Designing a minibinder against bacterial ribosomal protein bS20

The starting design is a helical minibinder of 92 residues that lays its second helix against the helices of its target, the small ribosomal subunit protein bS20.

Target sequence: MASSEEKRYQQSVKRHDRNQSVKSRLKTTIKKVIAATEAKDPAATETELRLAASELQKAGRKRILHPNTASRRVARLSRLVQKSKSAAVSA

Starting design: SEEDEEEIRRNIEEAERLRREFVELLRRGGLSRRELRRAIAFLEIKIIKFEIILEIEEDDDDDDPAIRRALREFREALEALRRLLEELRRRQ

Predicted complex (target, then binder):
């Protein structure tokens, strides 16, 4: 039988790996918002922003990200989209 | 990654080009508030983009000094353009 210390260590490694996988997927989701703003596609931008916000908020509730970090990232993405939208109107 | 580094390099080069263009327009007296506001908006968007990228890369100890350097350069260019806008406002 594995010791209590070994079991705690192995559970810690599994949790870390799962959290890293979710964080990697979140990076991809965030980069899709950025790409949509650069492609100047308003419909895709709104869709990708909504998806990214949902995934970030979920990660905050699950404590994969600190809730303050999740909120800050949603706010920054929202500001990026709004600034990109305003710049397109002025051009 | 190499794709990210190339993108950062392209964005720094674009910011430098914009700064040079607006300095030259100021010398010739052809600089307008509208053009300057557009350049400011462009830099503001770049700054927000790279702040997001920096934040997501920092969490994984994967931060890239080039991103921080790009942000410094974008912020310096933005400050310079904002000073030019203030100067044009005073001329009216």
């Amino acid at each position: 039988m594995a010791s209590s210390e070994e079991k705690r260590y192995q559970q810690s490694v599994k949790r870390h790996d799962r959290n890293q996988s979710v964080k990697s997927r979140l990076k991809t989701t965030i980069k899709k918002v950025i790409a949509a703003t650069e492609a100047k596609d308003p419909a895709a931008t709104e869709t990708e922003l909504r998806l990214a916000a949902s995934e970030l908020q979920k990660a905050g509730r699950k404590r994969i990200l600190h809730p303050n970090t999740a909120s800050r990232r949603v706010a920054r993405l929202s500001r990026l989209v709004q600034k990109s939208k305003s710049a397109a109107v002025s051009a | 990654s190499e794709e990210d580094e190339e993108e950062i390099r392209r964005n720094i080069e674009e910011a430098e080009r914009l700064r040079r263009e607006f300095v030259e327009l100021l010398r010739r007296g052809g600089l307008s508030r509208r053009e300057l506001r557009r350049a400011i908006a462009f830099l503001e968007i770049k700054i927000i983009k790279f702040e997001i990228i920096l934040e997501i890369e920092e969490d994984d100890d994967d931060d890239d000094p080039a991103i921080r350097r790009a942000l410094r350069e974008f912020r310096e260019a933005l400050e310079a353009l904002r000073r030019l806008l203030e100067e044009l406002r005073r001329r009216q």

The binder's I45, I48, I52 and I56 form a hydrophobic stripe that meets target residues including I30, L77 and L80. Around it, the binder's acidic side chains pair with target lysines and arginines, and its K49 pairs with target E38. All structures and outcomes here are model-based predictions, untested by experiment. Each mutant is built on and compared with the template, the best design so far, beginning with this one.

The first mutant is I45Y/E51Q. Binder I45 rests against target K83 and S84, and E51 forms a salt bridge with target R79. Predicted binding is essentially unchanged. The tyrosine adds contact with target L80 and a hydrogen bond to T37, while the glutamine gives up the salt bridge. Gain and loss may cancel, and the template stays.

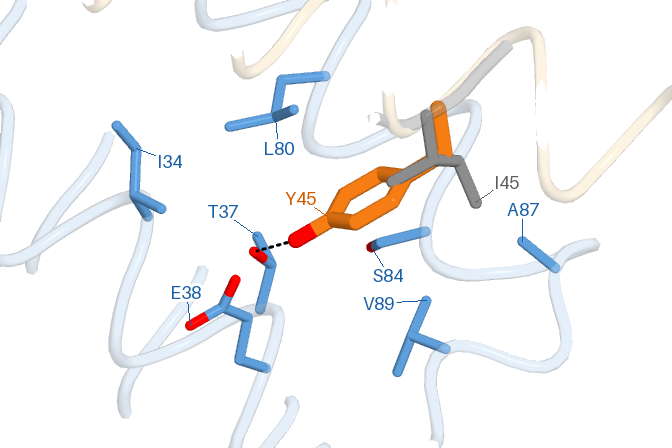
I45Y near target T37, L80 and S84, with the old side chain gray, the new one orange and target residues blue. Only one of the repeated predictions is pictured each time, with dashes for its possible hydrogen bonds; the discussion ignores those that don't recur across predictions.

I45L/E55K changes the same isoleucine along with E55, which forms salt bridges with target R72, R73 and R76. The predicted effect is strongly negative. Leucine keeps the isoleucine's partners, but lysine puts a positive charge beside target R76. Repulsion in place of attraction probably explains much of the loss.

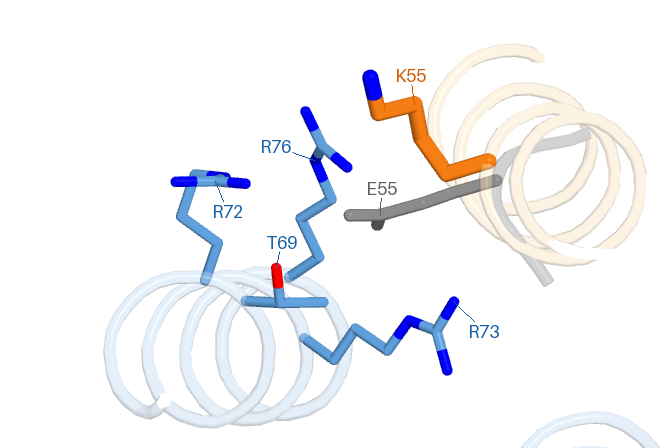
E55K among target R72, R73 and R76.

In K49A/I56F, the original lysine lies against target I34 and pairs with E38, and the isoleucine touches target K27, I30 and R73. This mutant is predicted to bind much worse. Alanine loses both of the lysine's partners, phenylalanine loses target R73, and binder I52 parts from target L80. Either edit could be unsettling the helix's fit.

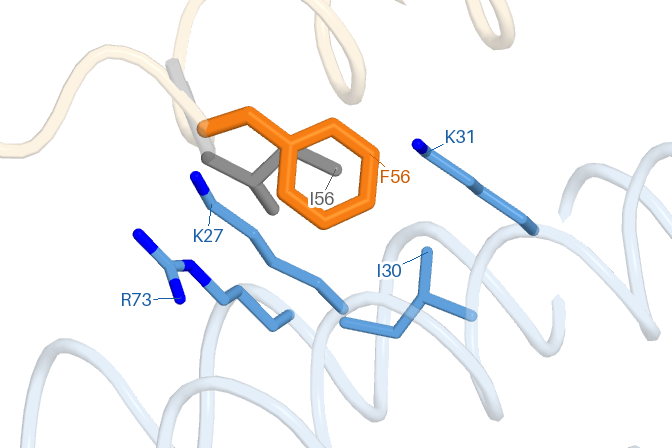
I56F with target K27, I30 and R73.

I45L/D60Q alters the contact with target K83 and S84 and the aspartate that pairs with target K27. Predicted binding is reduced. Leucine again keeps its partners, whereas glutamine only grazes K27. The lost salt bridge may matter, but so may leucine's different shape.

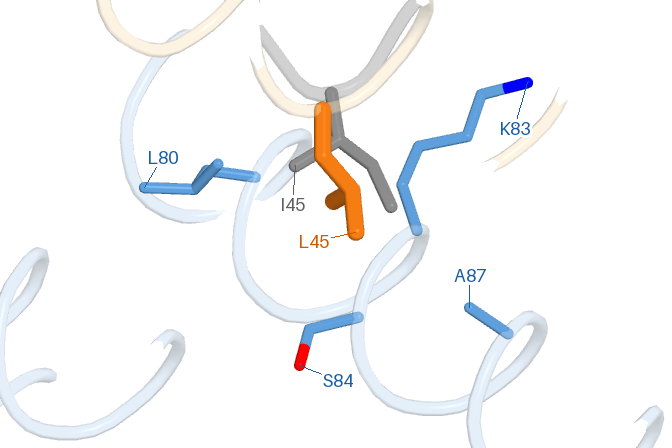
I45L beside target K83 and S84.

E55Q/D60N neutralizes the acids facing the target's arginine cluster (R72, R73, R76) and K27. The pair is predicted to be neutral. Q55 lies against target R73 and hydrogen-bonds to R76, N60 makes only glancing contact, and binder D4 picks up target K27. These substitutes may compensate, so neither charge appears indispensable.

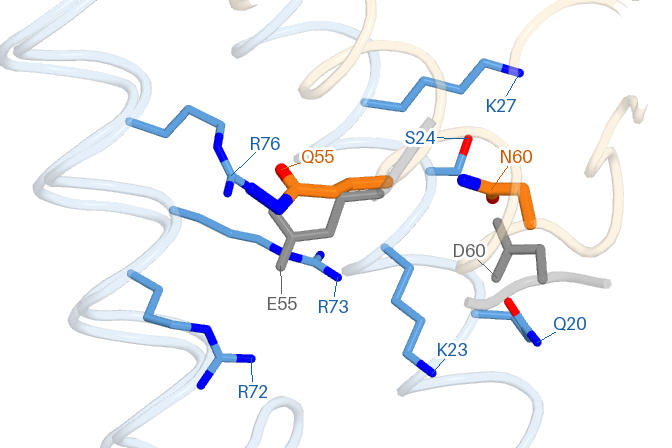
E55Q and D60N with target K27, R72, R73 and R76.

V23A/E55D shortens a binder valine with no steady target contact and the glutamate at the arginine cluster. The modelled interface is about as good as before, and the template stays. A23 remains out of contact. D55 keeps the salt bridges and adds a backbone hydrogen bond with target R73, so a shorter acid evidently still reaches.

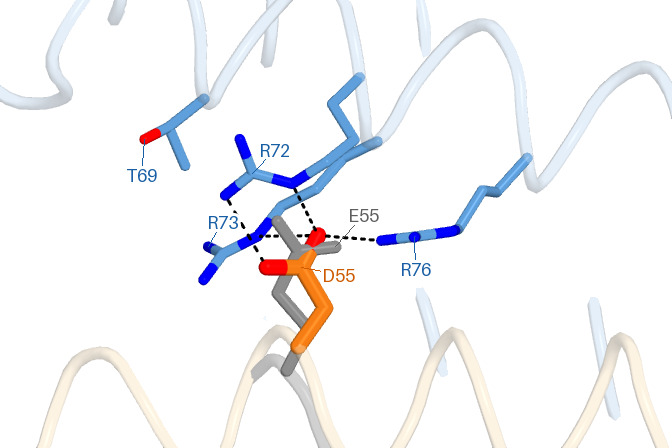
E55D facing target R72, R73 and R76.

K49N/E55Y replaces the lysine at target I34 and E38 and the glutamate at the arginines. It is predicted to bind worse. Both sites trade salt bridges for hydrogen bonds, N49 to target E38 and Y55 to target R72, and binder I48 loses target R79. Weaker charge pairing is one plausible cause, although glutamine's tolerance at 55 suggests that charge there is not the whole story.

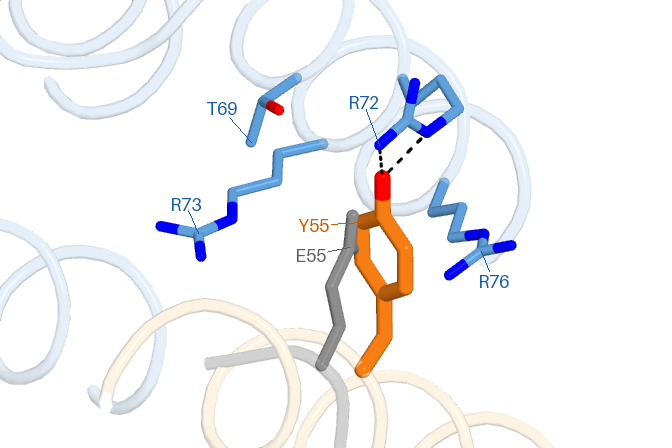
E55Y with target R72, R73 and R76.

E44D/K49L edits the partners of target K83 and E38, respectively. The modelled interface deteriorates sharply. The binder adopts a different pose, with L49 against target I30, V33 and I34, and D44 just brushing target L80. The lost salt bridges may have helped hold the helix in register.

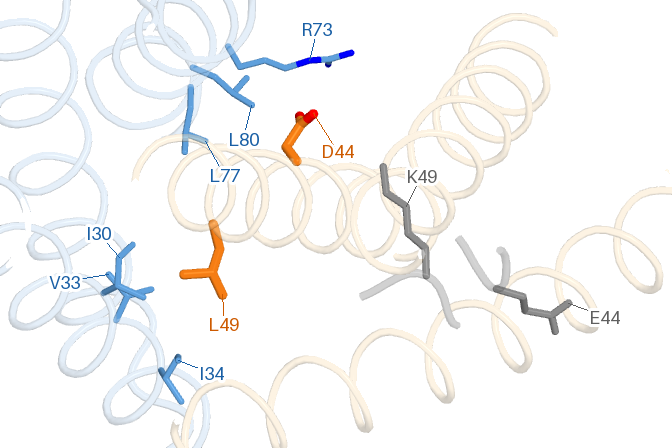
K49L and E44D with target I30, V33, I34 and L80, the old binder laid onto the new pose.

E55Q/D59E changes the glutamate at the arginines and D59, which also pairs with target R73. The predicted effect is negligible. Q55 again hydrogen-bonds to target R76, and E59 preserves the salt bridge to R73, which may be enough to hold this end of the helix.

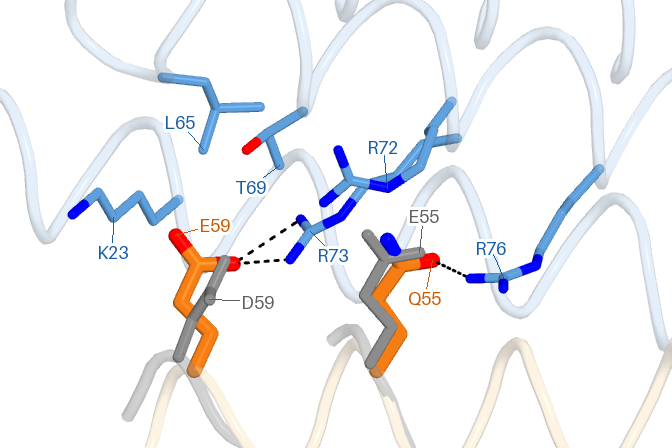
E55Q and D59E near target R72, R73 and R76.

E44Q/K49Y returns to the residues that pair with target K83 and E38. Predicted binding is reduced. The pose shifts here too, putting Y49 on target K27, I30 and K31, and Q44 on target L80. New packing apparently fails to make up for the original charge pairs.

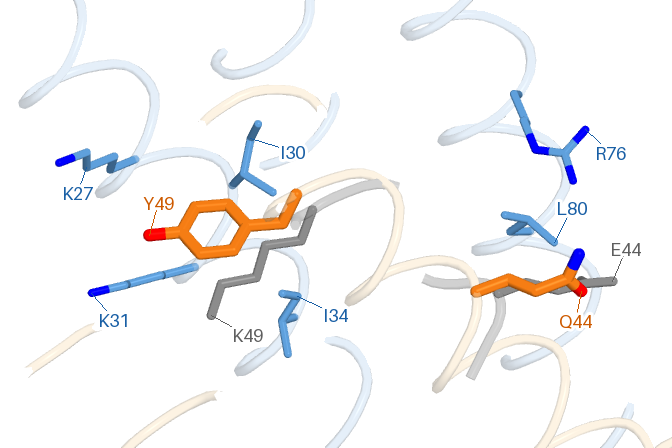
K49Y and E44Q with target K27, I30, K31 and L80, the old binder laid onto the new pose.

I45V/E55D trims the side chain on target K83 and S84 and the acid at the arginines. The combination is predicted to be beneficial and becomes the template. V45 keeps K83, D55 repeats its salt bridges and backbone hydrogen bond, and binder A41 now touches target A87. Shorter side chains may let the helix settle closer. E55D was neutral alongside V23A, which hints at a role for valine without isolating it.

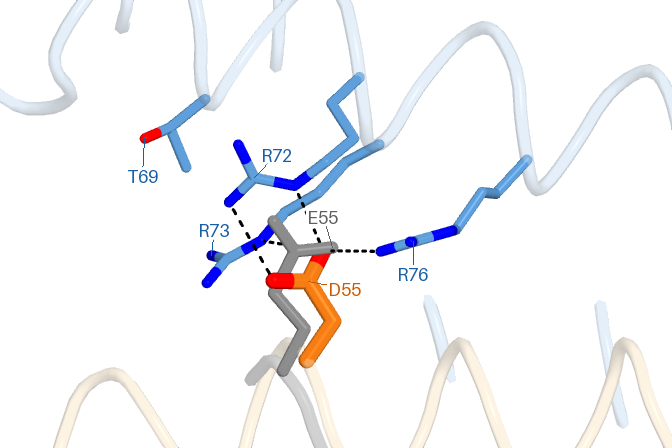
E55D with target T69, R72, R73 and R76.

In this template, binder E14 sits near the like charge of target E38, and E57 only skims target K27 and K31. E14R/E57D is predicted to bind worse. Neither new residue holds a steady contact, and binder E7 loses its salt bridge to target K31 and comes near target E38. One repulsion seems to have been exchanged for another.

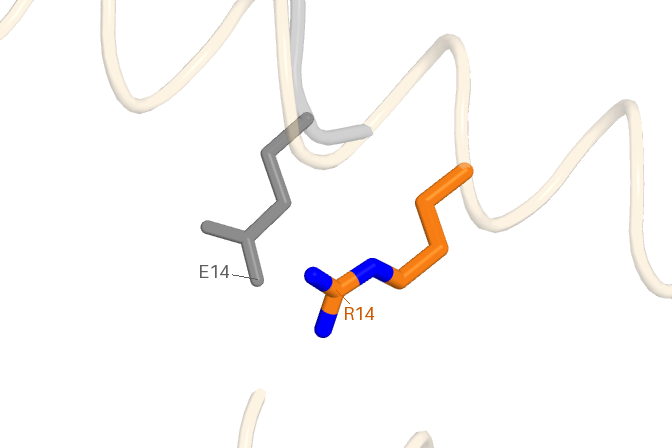
E14R, with the old binder laid onto the new pose and no target residue close enough to be drawn.

K49R/D59E lengthens the residues paired with target E38 and R73 while keeping their charges. The predicted effect is negative. R49 retains the lysine's contacts, and E59 even adds a salt bridge to target K23, so the contacts do not explain the loss.

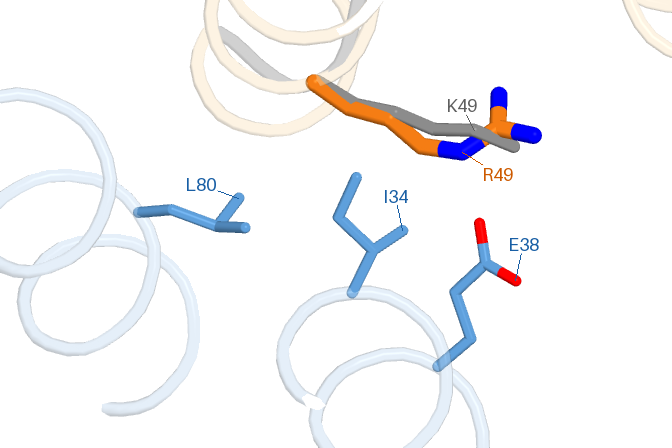
K49R beside target I34 and E38.

V45A/I56V shrinks the valine on target K83 and the isoleucine on target K27 and R73. The modelled interface deteriorates. V56 keeps those partners, but A45 hardly reaches the target. Removing this much hydrophobic bulk probably loosens the packing.

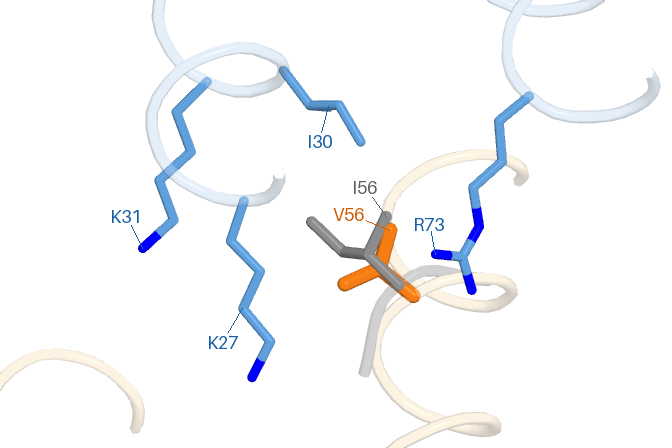
I56V with target K27, I30 and R73.

E44D/I52P alters the partner of target K83 and the isoleucine nestled against target R76, L77 and L80. It is predicted to be highly deleterious. D44 keeps its salt bridge, but P52 retains only L77. Proline is the likelier culprit, since it removes central packing and lacks the backbone NH that a helix needs for hydrogen bonding.

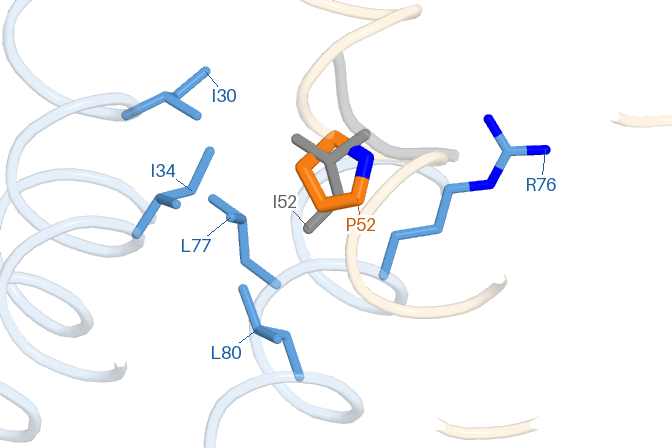
I52P with target R76, L77 and L80.

R38N/D59Y changes a binder arginine that grazes target S90 and the aspartate paired with target R73. Predicted binding is improved, and this mutant becomes the template. N38 remains peripheral, while Y59 spreads over target K23, L65, T69 and R73. Binder I53 also gains target I34, and E57 pairs with target K31. The ring probably covers more surface than a small acid can, though removing a positive charge near a basic target may help as well.

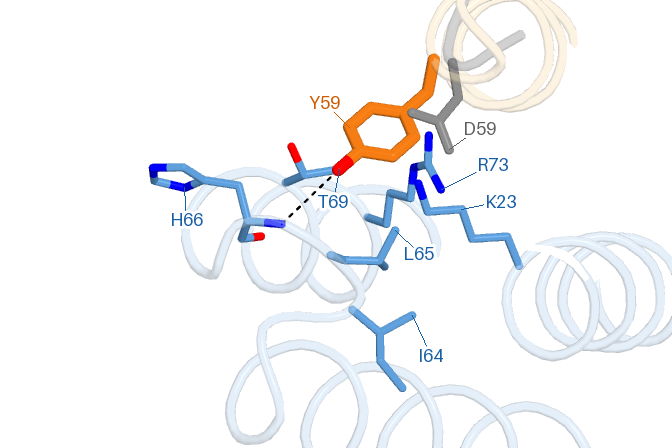
D59Y among target K23, L65, T69 and R73.

E16R/N38Q edits a binder glutamate with no steady target contact and the asparagine that brushes target S90 and A91. This mutant is predicted to bind worse. Neither new side chain engages firmly, yet binder Y59 loses target L65 and T69, and I53 loses target I34. That lost packing may be the cause, though how these edits produce it is unclear.

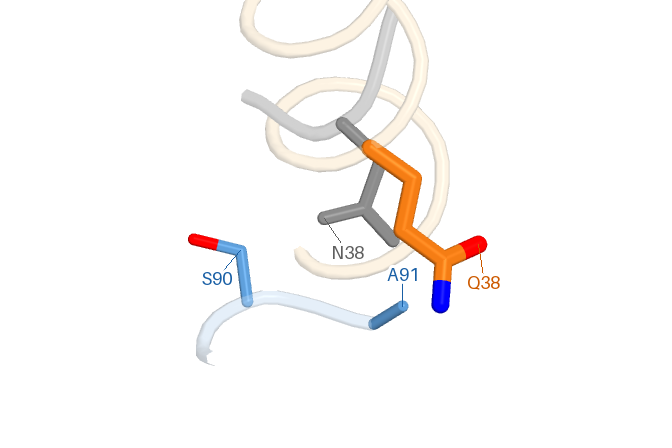
N38Q near target S90 and A91.

I48V/L54I changes the isoleucine on target R79, L80 and K83 and a leucine with no steady target contact. Predicted binding is about the same, and the template stays. V48 keeps the same partners and I54 makes none, suggesting that position 48 can spare a methyl group.

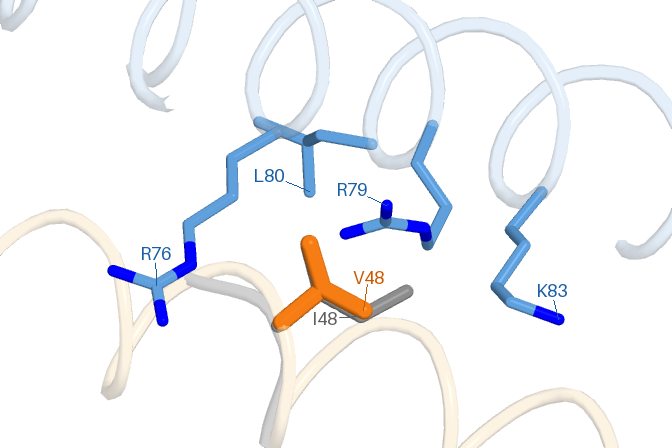
I48V, from I48V/L54I, with target R79, L80 and K83.

L25F/I48V pairs the same edit at target R79, L80 and K83 with a change to another noncontacting binder leucine. The modelled interface deteriorates. F25 stays off the target, but V48 loses K83, and binder I53, I56 and Y59 each lose some packing. Since I48V was tolerated before, the bulky phenylalanine may be disturbing the binder's own fold.

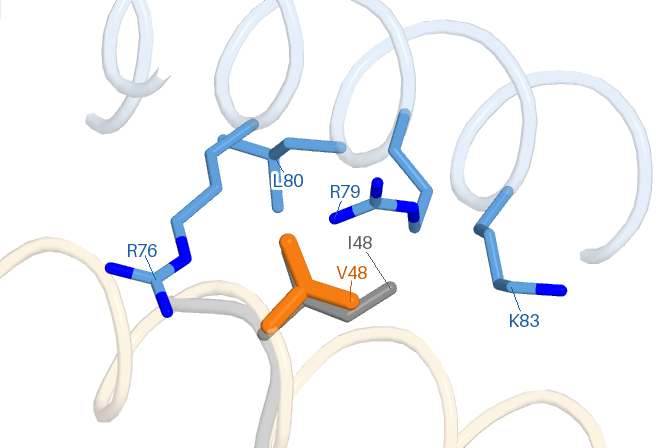
I48V, from L25F/I48V, with target R79, L80 and K83.

The best design overall carries R38N/I45V/E55D/D59Y. It is predicted to bind much better than the starting design, with a confidently modelled interface.

Final design: SEEDEEEIRRNIEEAERLRREFVELLRRGGLSRRELRNAIAFLEVKIIKFEIILDIEEYDDDDDPAIRRALREFREALEALRRLLEELRRRQ

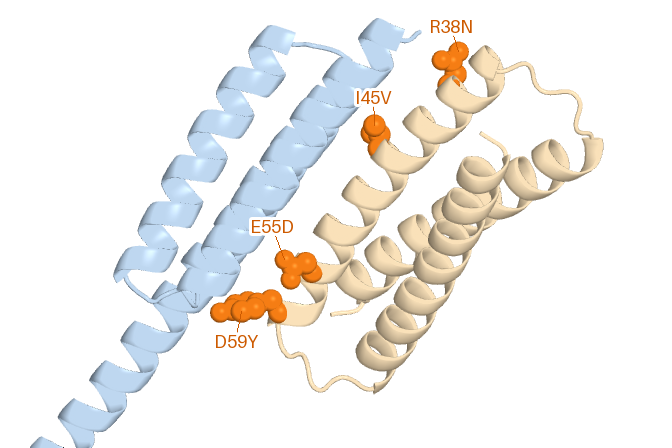
The final complex, with the target pale blue, the binder pale orange and side chains that differ from the start as orange spheres.

The predictions favor a helix with a branched hydrophobic stripe and matching charges along its edges, although paired edits leave each position's share uncertain. Binder I52 sits centrally on target I34, R76, L77 and L80, supported by isoleucines at 53 and 56 and isoleucine or possibly valine at 48. Valine suits position 45, on target K83, and tyrosine suits 59, where it reaches target L65 and T69. Position 55 favors aspartate against the target's arginine cluster, with glutamate or glutamine tolerated. Lysine is preferred at 49, facing target I34 and E38, as every mutant replacing it is predicted to bind worse. Acids at binder 7, 44, 57 and 60 complement target K27, K31 and K83, and asparagine serves at the peripheral binder position 38.

The same predictions argue against a positive charge at 55, proline at 52, leucine at 45, phenylalanine at 56, shrinking 45 and 56 together in the improved design, and replacing E44 and K49 together. They also advise care with binder positions off the interface, where edits can accompany lost packing elsewhere.